# Mutating a helical minibinder against a head-tail adaptor protein

The target was a head-tail adaptor protein from Ruminococcus albus, or possibly one domain of it. The site was a set of strands and neighbouring loops, where aromatic and aliphatic side chains lay among polar and acidic groups.

Target sequence: MIDIATLNQRIEIQQLTSDKDDRGNPEQVWTTICKRWASANVTGTAFYDARQELVKAQVEFVMRYNKQLAMIDTTKYRIIWKGDIYHILFVDNYKGLNEQLNITAVCFDQNNSLK

Starting binder, 76 residues: HRELRYTPNQRRQMMRRLAAAAEDPREFREVAGGLLFQVVQAAGPRSPQARRMRRAYEEASHEELKRYLRDFLRRQ

All structures and binding outcomes here came from a structure prediction model, and none was measured experimentally.

In the starting model, the binder's first helix lay against the target strand running from Ile88 to Asp92 and reached the loop at Thr75. Its second helix met target Phe47, Gln58 and Phe108, while its third touched target Asp49 and Glu53. Each round mutated the best design so far, called the reference.

## Round 1: Q13Y+E58F

Q13Y+E58F gave a much poorer predicted binder than the starting design. Binder Gln13, in the first helix, had rested on target Phe90 and hydrogen-bonded to the backbone of Val91, whereas binder Glu58, in the third, had only grazed target Asp49 and Ala50. The variant could not be placed with confidence. Tyrosine may have been unable to reproduce the glutamine's backbone bond, although the two mutations were not tested separately.

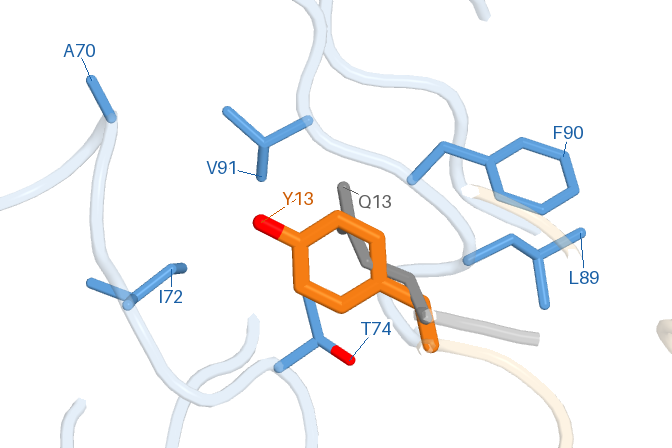
Q13Y near target Leu89, Phe90 and Val91, with the old side chain gray, the new one orange and target residues blue. Dashes in these pictures mark polar contacts in a single prediction; the description keeps to bonds found in a majority of the models.

## Round 2: R17F+R29Q+V31E

With R17F+R29Q+V31E, predicted binding was far weaker. In the first helix, binder Arg17 had lain against target Thr75 and bonded to the Ile88 backbone. In the second, binder Arg29 had formed salt bridges with target Asp49 and Glu53, and binder Val31 had brushed target Phe108. No reliable complex emerged. Losing two positive charges and adding a negative one may have suited this partly acidic site badly, but no single mutation could be blamed.

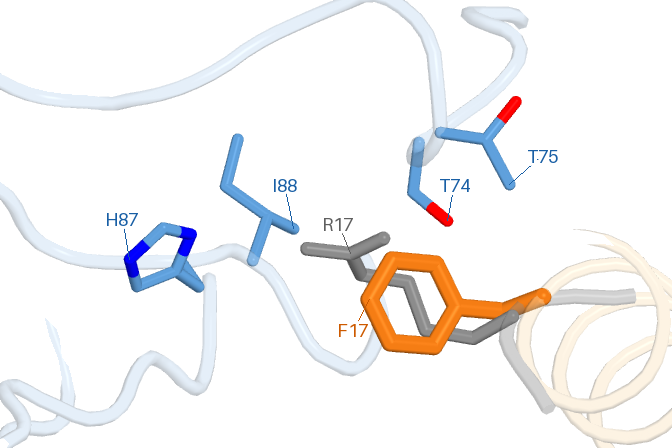
R17F, overlaid on the reference pose, with target Thr74, Thr75, His87 and Ile88.

## Round 3: Q13E+F37D

The Q13E+F37D variant scored far below the reference. Binder Phe37, in the second helix, had packed against target Gly44, Thr45, Phe47 and Gln58, where a short, charged aspartate would probably be costly to bury. Glutamate at binder position 13 kept the shape of glutamine but lacked its amide hydrogen-bond donor for the target's Val91 backbone. Either change could explain why the model found no dependable binding mode.

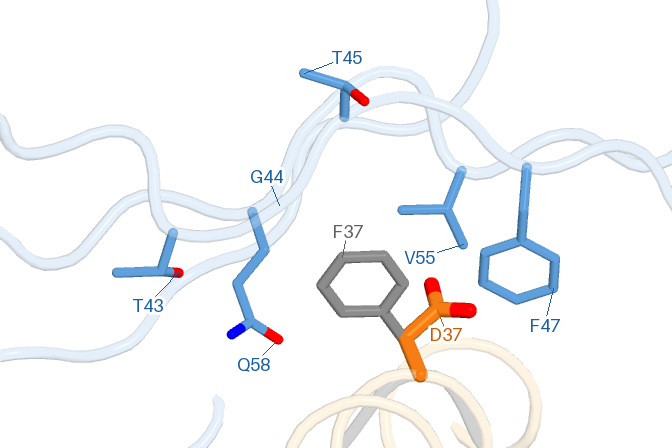
F37D, superimposed on the reference pose, among target Gly44, Thr45, Phe47 and Gln58.

## Round 4: F37M+Q38L

F37M+Q38L was expected to be a weaker binder, so the starting design remained the reference. Methionine kept binder position 37 hydrophobic but offered target Phe47 a flexible chain in place of a ring. Its neighbour, binder Gln38, had touched target Phe90 and made a hydrogen bond to Gln58 that leucine could not supply. That loss was a plausible cost, though the variant's placement was too uncertain to confirm it.

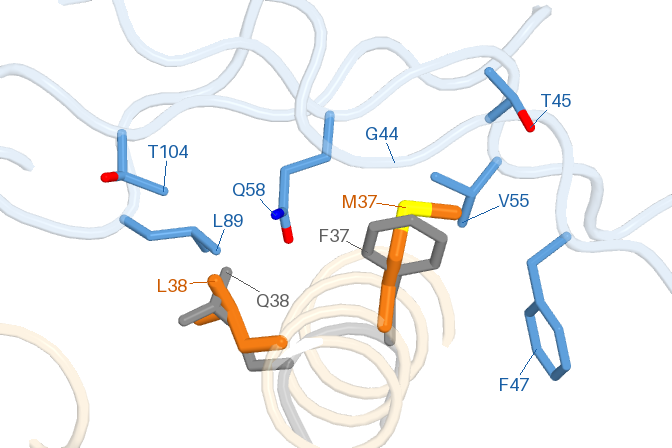
F37M+Q38L beside target Phe47, Val55, Gln58 and Leu89.

## Round 5: G33W+R54L

Predicted binding was weaker after G33W+R54L. Binder Gly33, in the second helix, had scarcely reached target Val55, and tryptophan there spread over target Phe47, Tyr48, Lys56 and Phe108. In the third helix, binder Leu54 gave up the arginine's light contact with target Phe47 and Tyr48. Binder Arg16 gained a salt bridge to target Asp73, but binder Arg29 and Tyr57 both let go of target Asp49. The bulky indole may have shifted the helices, or the loss of Arg54 may have outweighed the added packing.

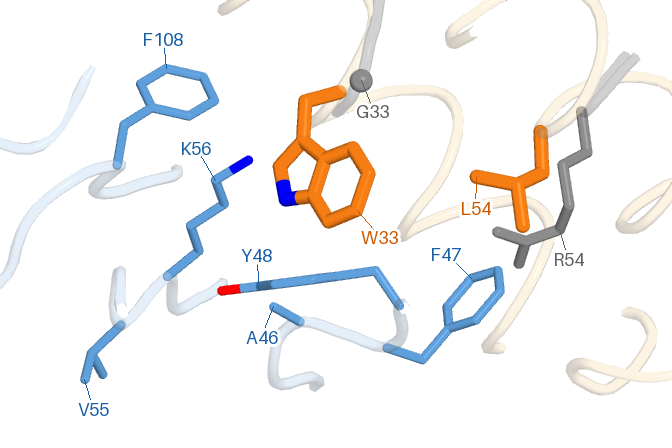
G33W+R54L with target Phe47, Tyr48, Val55, Lys56 and Phe108.

## Round 6: Q10R+G33L

Q10R+G33L produced a far better predicted binder and became the reference. Binder Gln10, in the first helix, had contacted target Phe90 and hydrogen-bonded to Asp92. Arginine stayed on Phe90, formed a salt bridge with Asp92 and added a hydrogen bond to target Thr104. Binder Leu33 settled against target Tyr48, Leu54, Val55 and Phe108, a hydrophobic patch that glycine had left almost untouched.

Elsewhere, binder Asn9 gained a bond to target Asp92, and binder Arg17 one to the backbone of target Thr74. Binder Met14 lost target Leu89, and the contacts to target Asp49 disappeared as in round 5, suggesting that they were dispensable. Charge pairing and hydrophobic filling could both have contributed, in unknown shares.

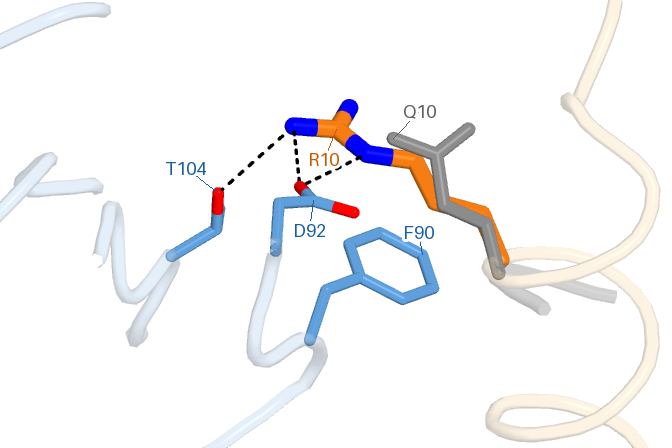
Q10R alongside target Phe90, Asp92 and Thr104.

## Round 7: R16E+R29I

R16E+R29I scored far below the new reference. Binder Arg16, in the first helix, had skimmed target Asp73 and Thr75, and glutamate kept only the light touch on Thr75. Binder Arg29 had no stable partner by then, and its replacement, isoleucine, lay against target Glu53. Binder Tyr57 regained target Asp49, while binder Arg10 lost its bond to target Thr104. Repulsion between the new glutamate and target Asp73 was possible, but these modest contact changes did not fully explain so large a drop.

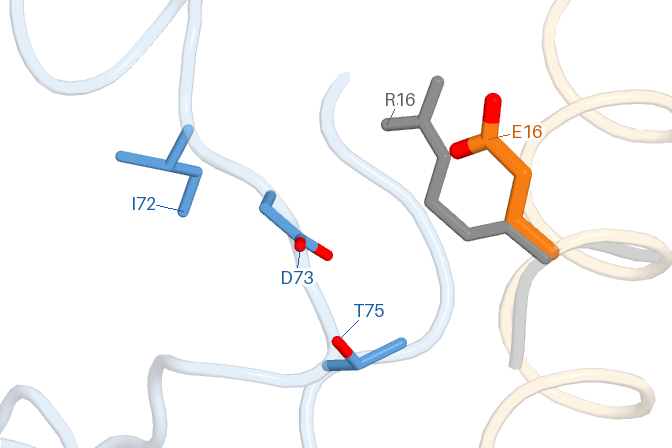
R16E near target Ile72, Asp73 and Thr75.

## Round 8: R16Q+E27A

R16Q+E27A left predicted binding about the same and was not carried forward. Binder Gln16 made only glancing contact with target Thr75, and position 27, in the binder's second helix, had no lasting partner before or after. Binder Tyr57 picked up a hydrogen bond to target Glu53. The positive charge at position 16 thus seemed unnecessary, which pointed to the added acid, the isoleucine or both as the trouble in round 7.

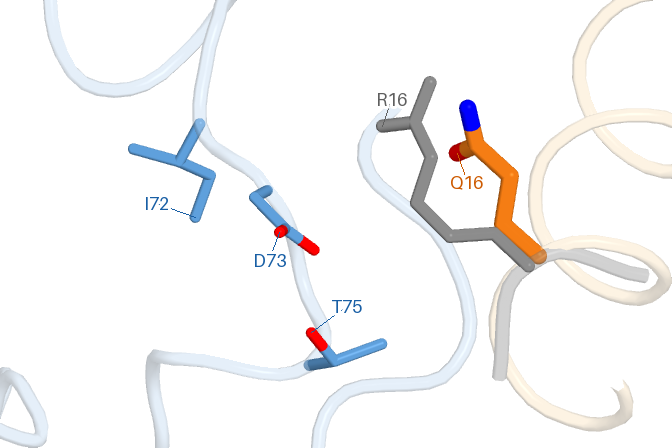
R16Q with target Ile72, Asp73 and Thr75.

## Round 9: R17E+R54S

R17E+R54S was expected to be a much weaker binder. Binder Arg17 had bonded to the backbones of target Thr74 and Ile88 while leaning on Thr75 and Leu89, and binder Arg54 had rested on target Tyr48. The variant had no trustworthy docked position. Glutamate would probably fare badly between backbone carbonyls and a leucine, and serine was likely too short to reach the tyrosine.

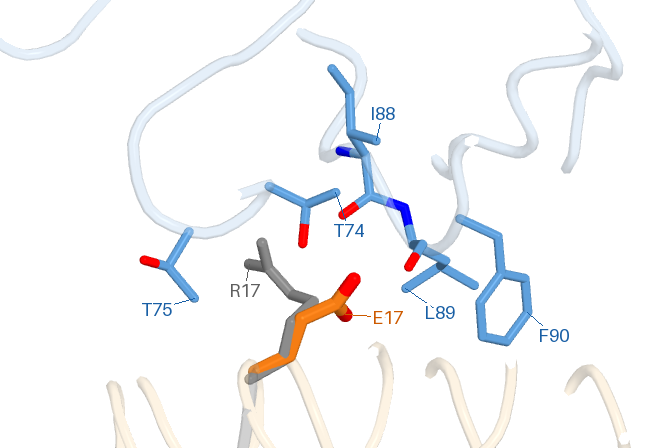
R17E, laid onto the reference pose, beside target Thr74, Thr75, Ile88 and Leu89.

## Round 10: R17L+E27A

Predicted binding was stronger with R17L+E27A, and both mutations were kept. Binder Leu17 gave up the arginine's backbone hydrogen bonds but still packed against target Thr75 and Leu89. Binder Ala27 again made no persistent contact, and since it had also been part of the neutral pair in round 8, leucine was the likelier source of the gain. This spot seemed to reward aliphatic packing, perhaps because it avoided the cost of partly burying a charge.

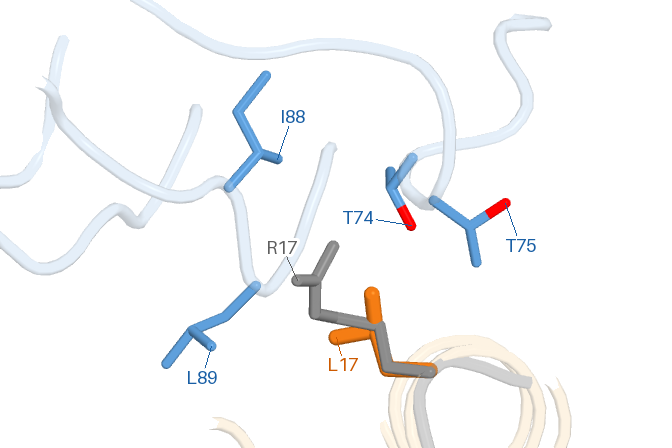
R17L next to target Thr74, Thr75, Ile88 and Leu89.

## Round 11: R10I+F37K

The R10I+F37K variant was a far poorer predicted binder. Isoleucine could make neither binder Arg10's salt bridge to target Asp92 nor its hydrogen bond to Thr104. Lysine put a charge where binder Phe37 had met target Gly44, Phe47, Val55 and Gln58. The model could not settle on a complex. Together with round 3, this suggested that position 37 disliked charge of either sign, though both tests included a second mutation.

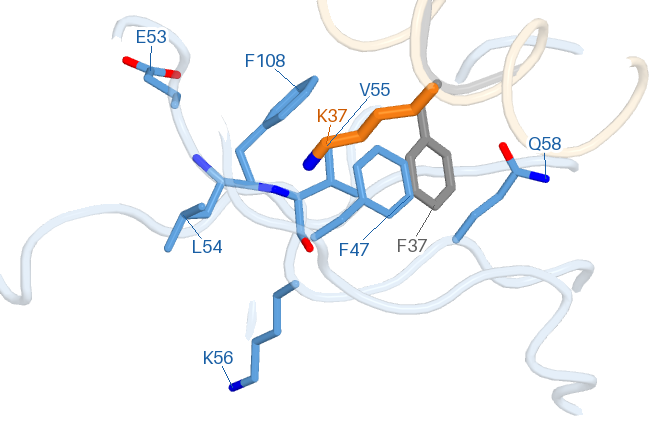
F37K, overlaid on the reference pose, among target Phe47, Val55, Gln58 and Phe108.

## Round 12: R10L+E30N

R10L+E30N scored below the reference. Binder Leu10 still touched target Phe90 and Asp92, but the salt bridge and the bond to target Thr104 were gone. Binder Asn9 also lost its bonds to target Asp92 and the Val91 backbone. In the second helix, binder Glu30 had only grazed target His87 and Phe108, whereas asparagine packed against Phe108 and Leu114. Binder Met14 and Arg54 gained contact with target Leu89 and Phe47, respectively. The extra packing apparently failed to repay the polar network lost around Asp92.

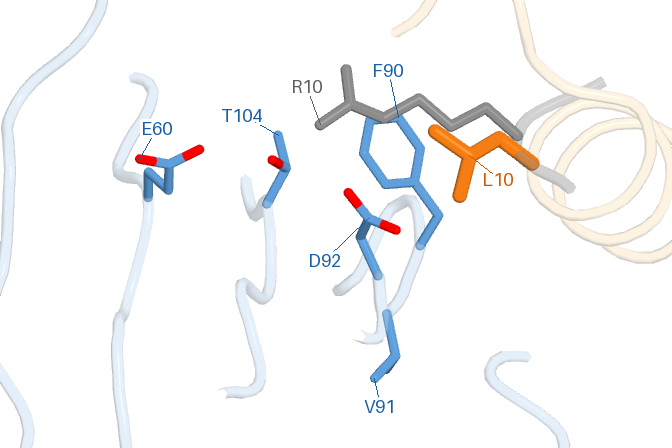
R10L with target Phe90, Val91, Asp92 and Thr104.

## Round 13: E30K+R54K

E30K+R54K scored about level with the reference, which stayed in place. Binder Lys30 lay on target Phe108 and hydrogen-bonded to Asn112. Binder Arg54 had formed a salt bridge with target Asp49 in this reference, and lysine held no stable contact there. Either a gain and a loss cancelled, or neither position mattered much.

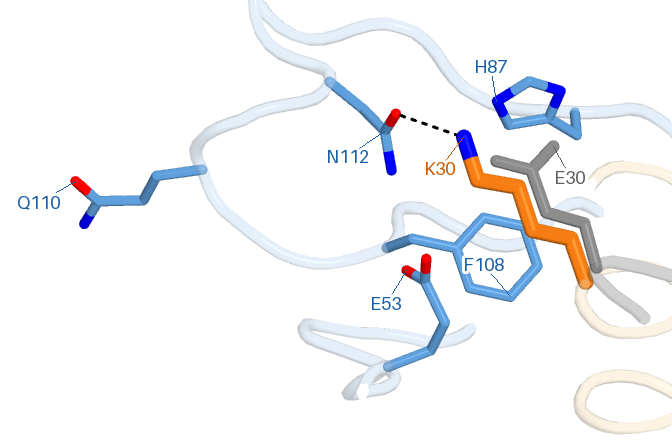
E30K near target His87, Phe108 and Asn112.

## Round 14: Y6H+Q13W

Y6H+Q13W made predicted binding much weaker. Binder Tyr6, in the loop before the first helix, and binder Gln13 had both pressed against target Phe90, and the glutamine had also bonded to the target's Val91 backbone. As in round 1, a variant with an aromatic residue at position 13 could not be docked convincingly. A slim amide probably suited the strand better than a large ring, although the smaller, more polar histidine may also have cost packing.

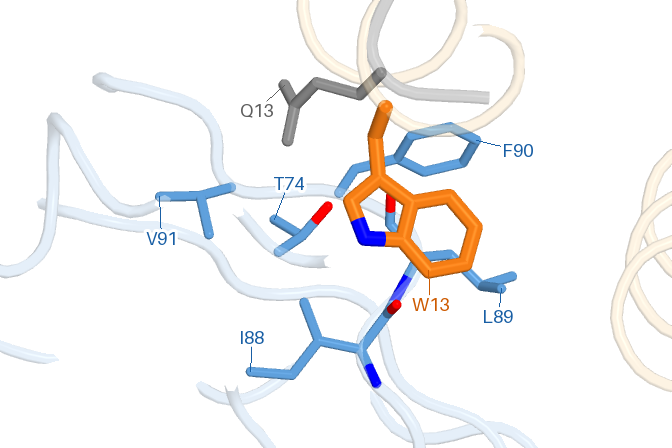
Q13W, superimposed on the reference pose, beside target Leu89, Phe90 and Val91.

## Round 15: M15R+G34A+F37L

M15R+G34A+F37L was expected to be a stronger binder and took over as the reference. In the second helix, binder Gly34 had hardly touched target Leu89 and Phe108, and the alanine methyl now rested on Leu89. Binder Leu37 retained target Phe47, Val55 and Gln58 while releasing Gly44. One turn along, binder Gln41 gained hydrogen bonds to target Gln58 and the Thr43 backbone.

Position 15, in the binder's first helix, had no steady partner as methionine or arginine. Alanine may have stabilized the second helix while the smaller leucine let it seat more closely, but no variant separated the three mutations.

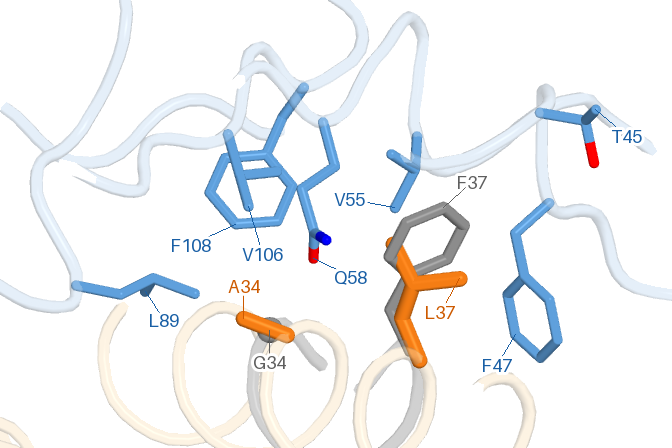
G34A+F37L with target Phe47, Val55, Gln58, Leu89 and Phe108.

## Round 16: E30F+Q41N

With E30F+Q41N, predicted binding was essentially unchanged, and neither mutation was kept. In this reference, binder Glu30 had packed against target Phe108, Ser113 and Leu114 and bonded to the backbones of the latter two. Phenylalanine kept only the contacts with Phe108 and Leu114. Binder Asn41 still reached the backbone of target Thr43 but lost the bond to Gln58. Added hydrophobic surface may have offset the lost bonds, or they may have been worth little.

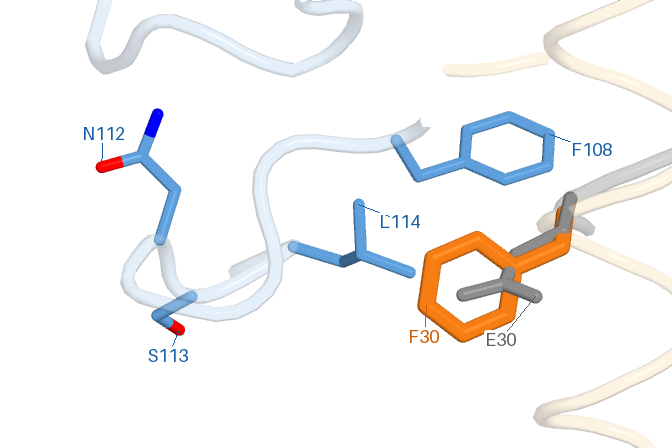
E30F alongside target Phe108, Asn112, Ser113 and Leu114.

## The final design

The best design came from round 15 and carried Q10R+M15R+R17L+E27A+G33L+G34A+F37L. It was a far better predicted binder than the start, with a confidently modelled interface.

Final sequence: HRELRYTPNRRRQMRRLLAAAAEDPRAFREVALALLLQVVQAAGPRSPQARRMRRAYEEASHEELKRYLRDFLRRQ

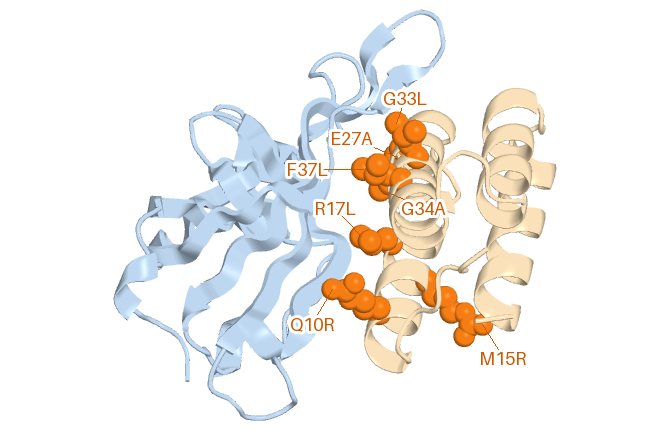
The whole final complex, with the target pale blue, the binder pale orange and side chains that differ from the start as orange spheres.

## What this target wanted from a binder

Along the binder's first helix, the predictions favored polar side chains matched to the target strand. Binder Arg10 paired with target Asp92 and Thr104, and the amides of binder Asn9 and Gln13 held the target's Val91 backbone. Beside them, binder Tyr6 and Met14 covered target Phe90, and an aliphatic residue, binder Leu17, suited target Thr75 and Leu89.

Along the second helix, they favored hydrophobic side chains of modest size: leucines at binder positions 33 and 37 for the patch formed by target Phe47, Leu54, Val55 and Phe108, and alanine at 34 for target Leu89. Binder Gln38 and Gln41 bordered this core with hydrogen bonds to target Gln58. Binder position 30 appeared tolerant of varied chemistry, and contacts with target Asp49 seemed optional.

The predictions disfavored binders with aliphatic residues at 10, aromatics or glutamate at 13, acids at 16 or 17, phenylalanine at 17, tryptophan at 33, a charge at 37, or leucine at 38. Each of these was tried alongside other mutations, so they remain inferred cautions.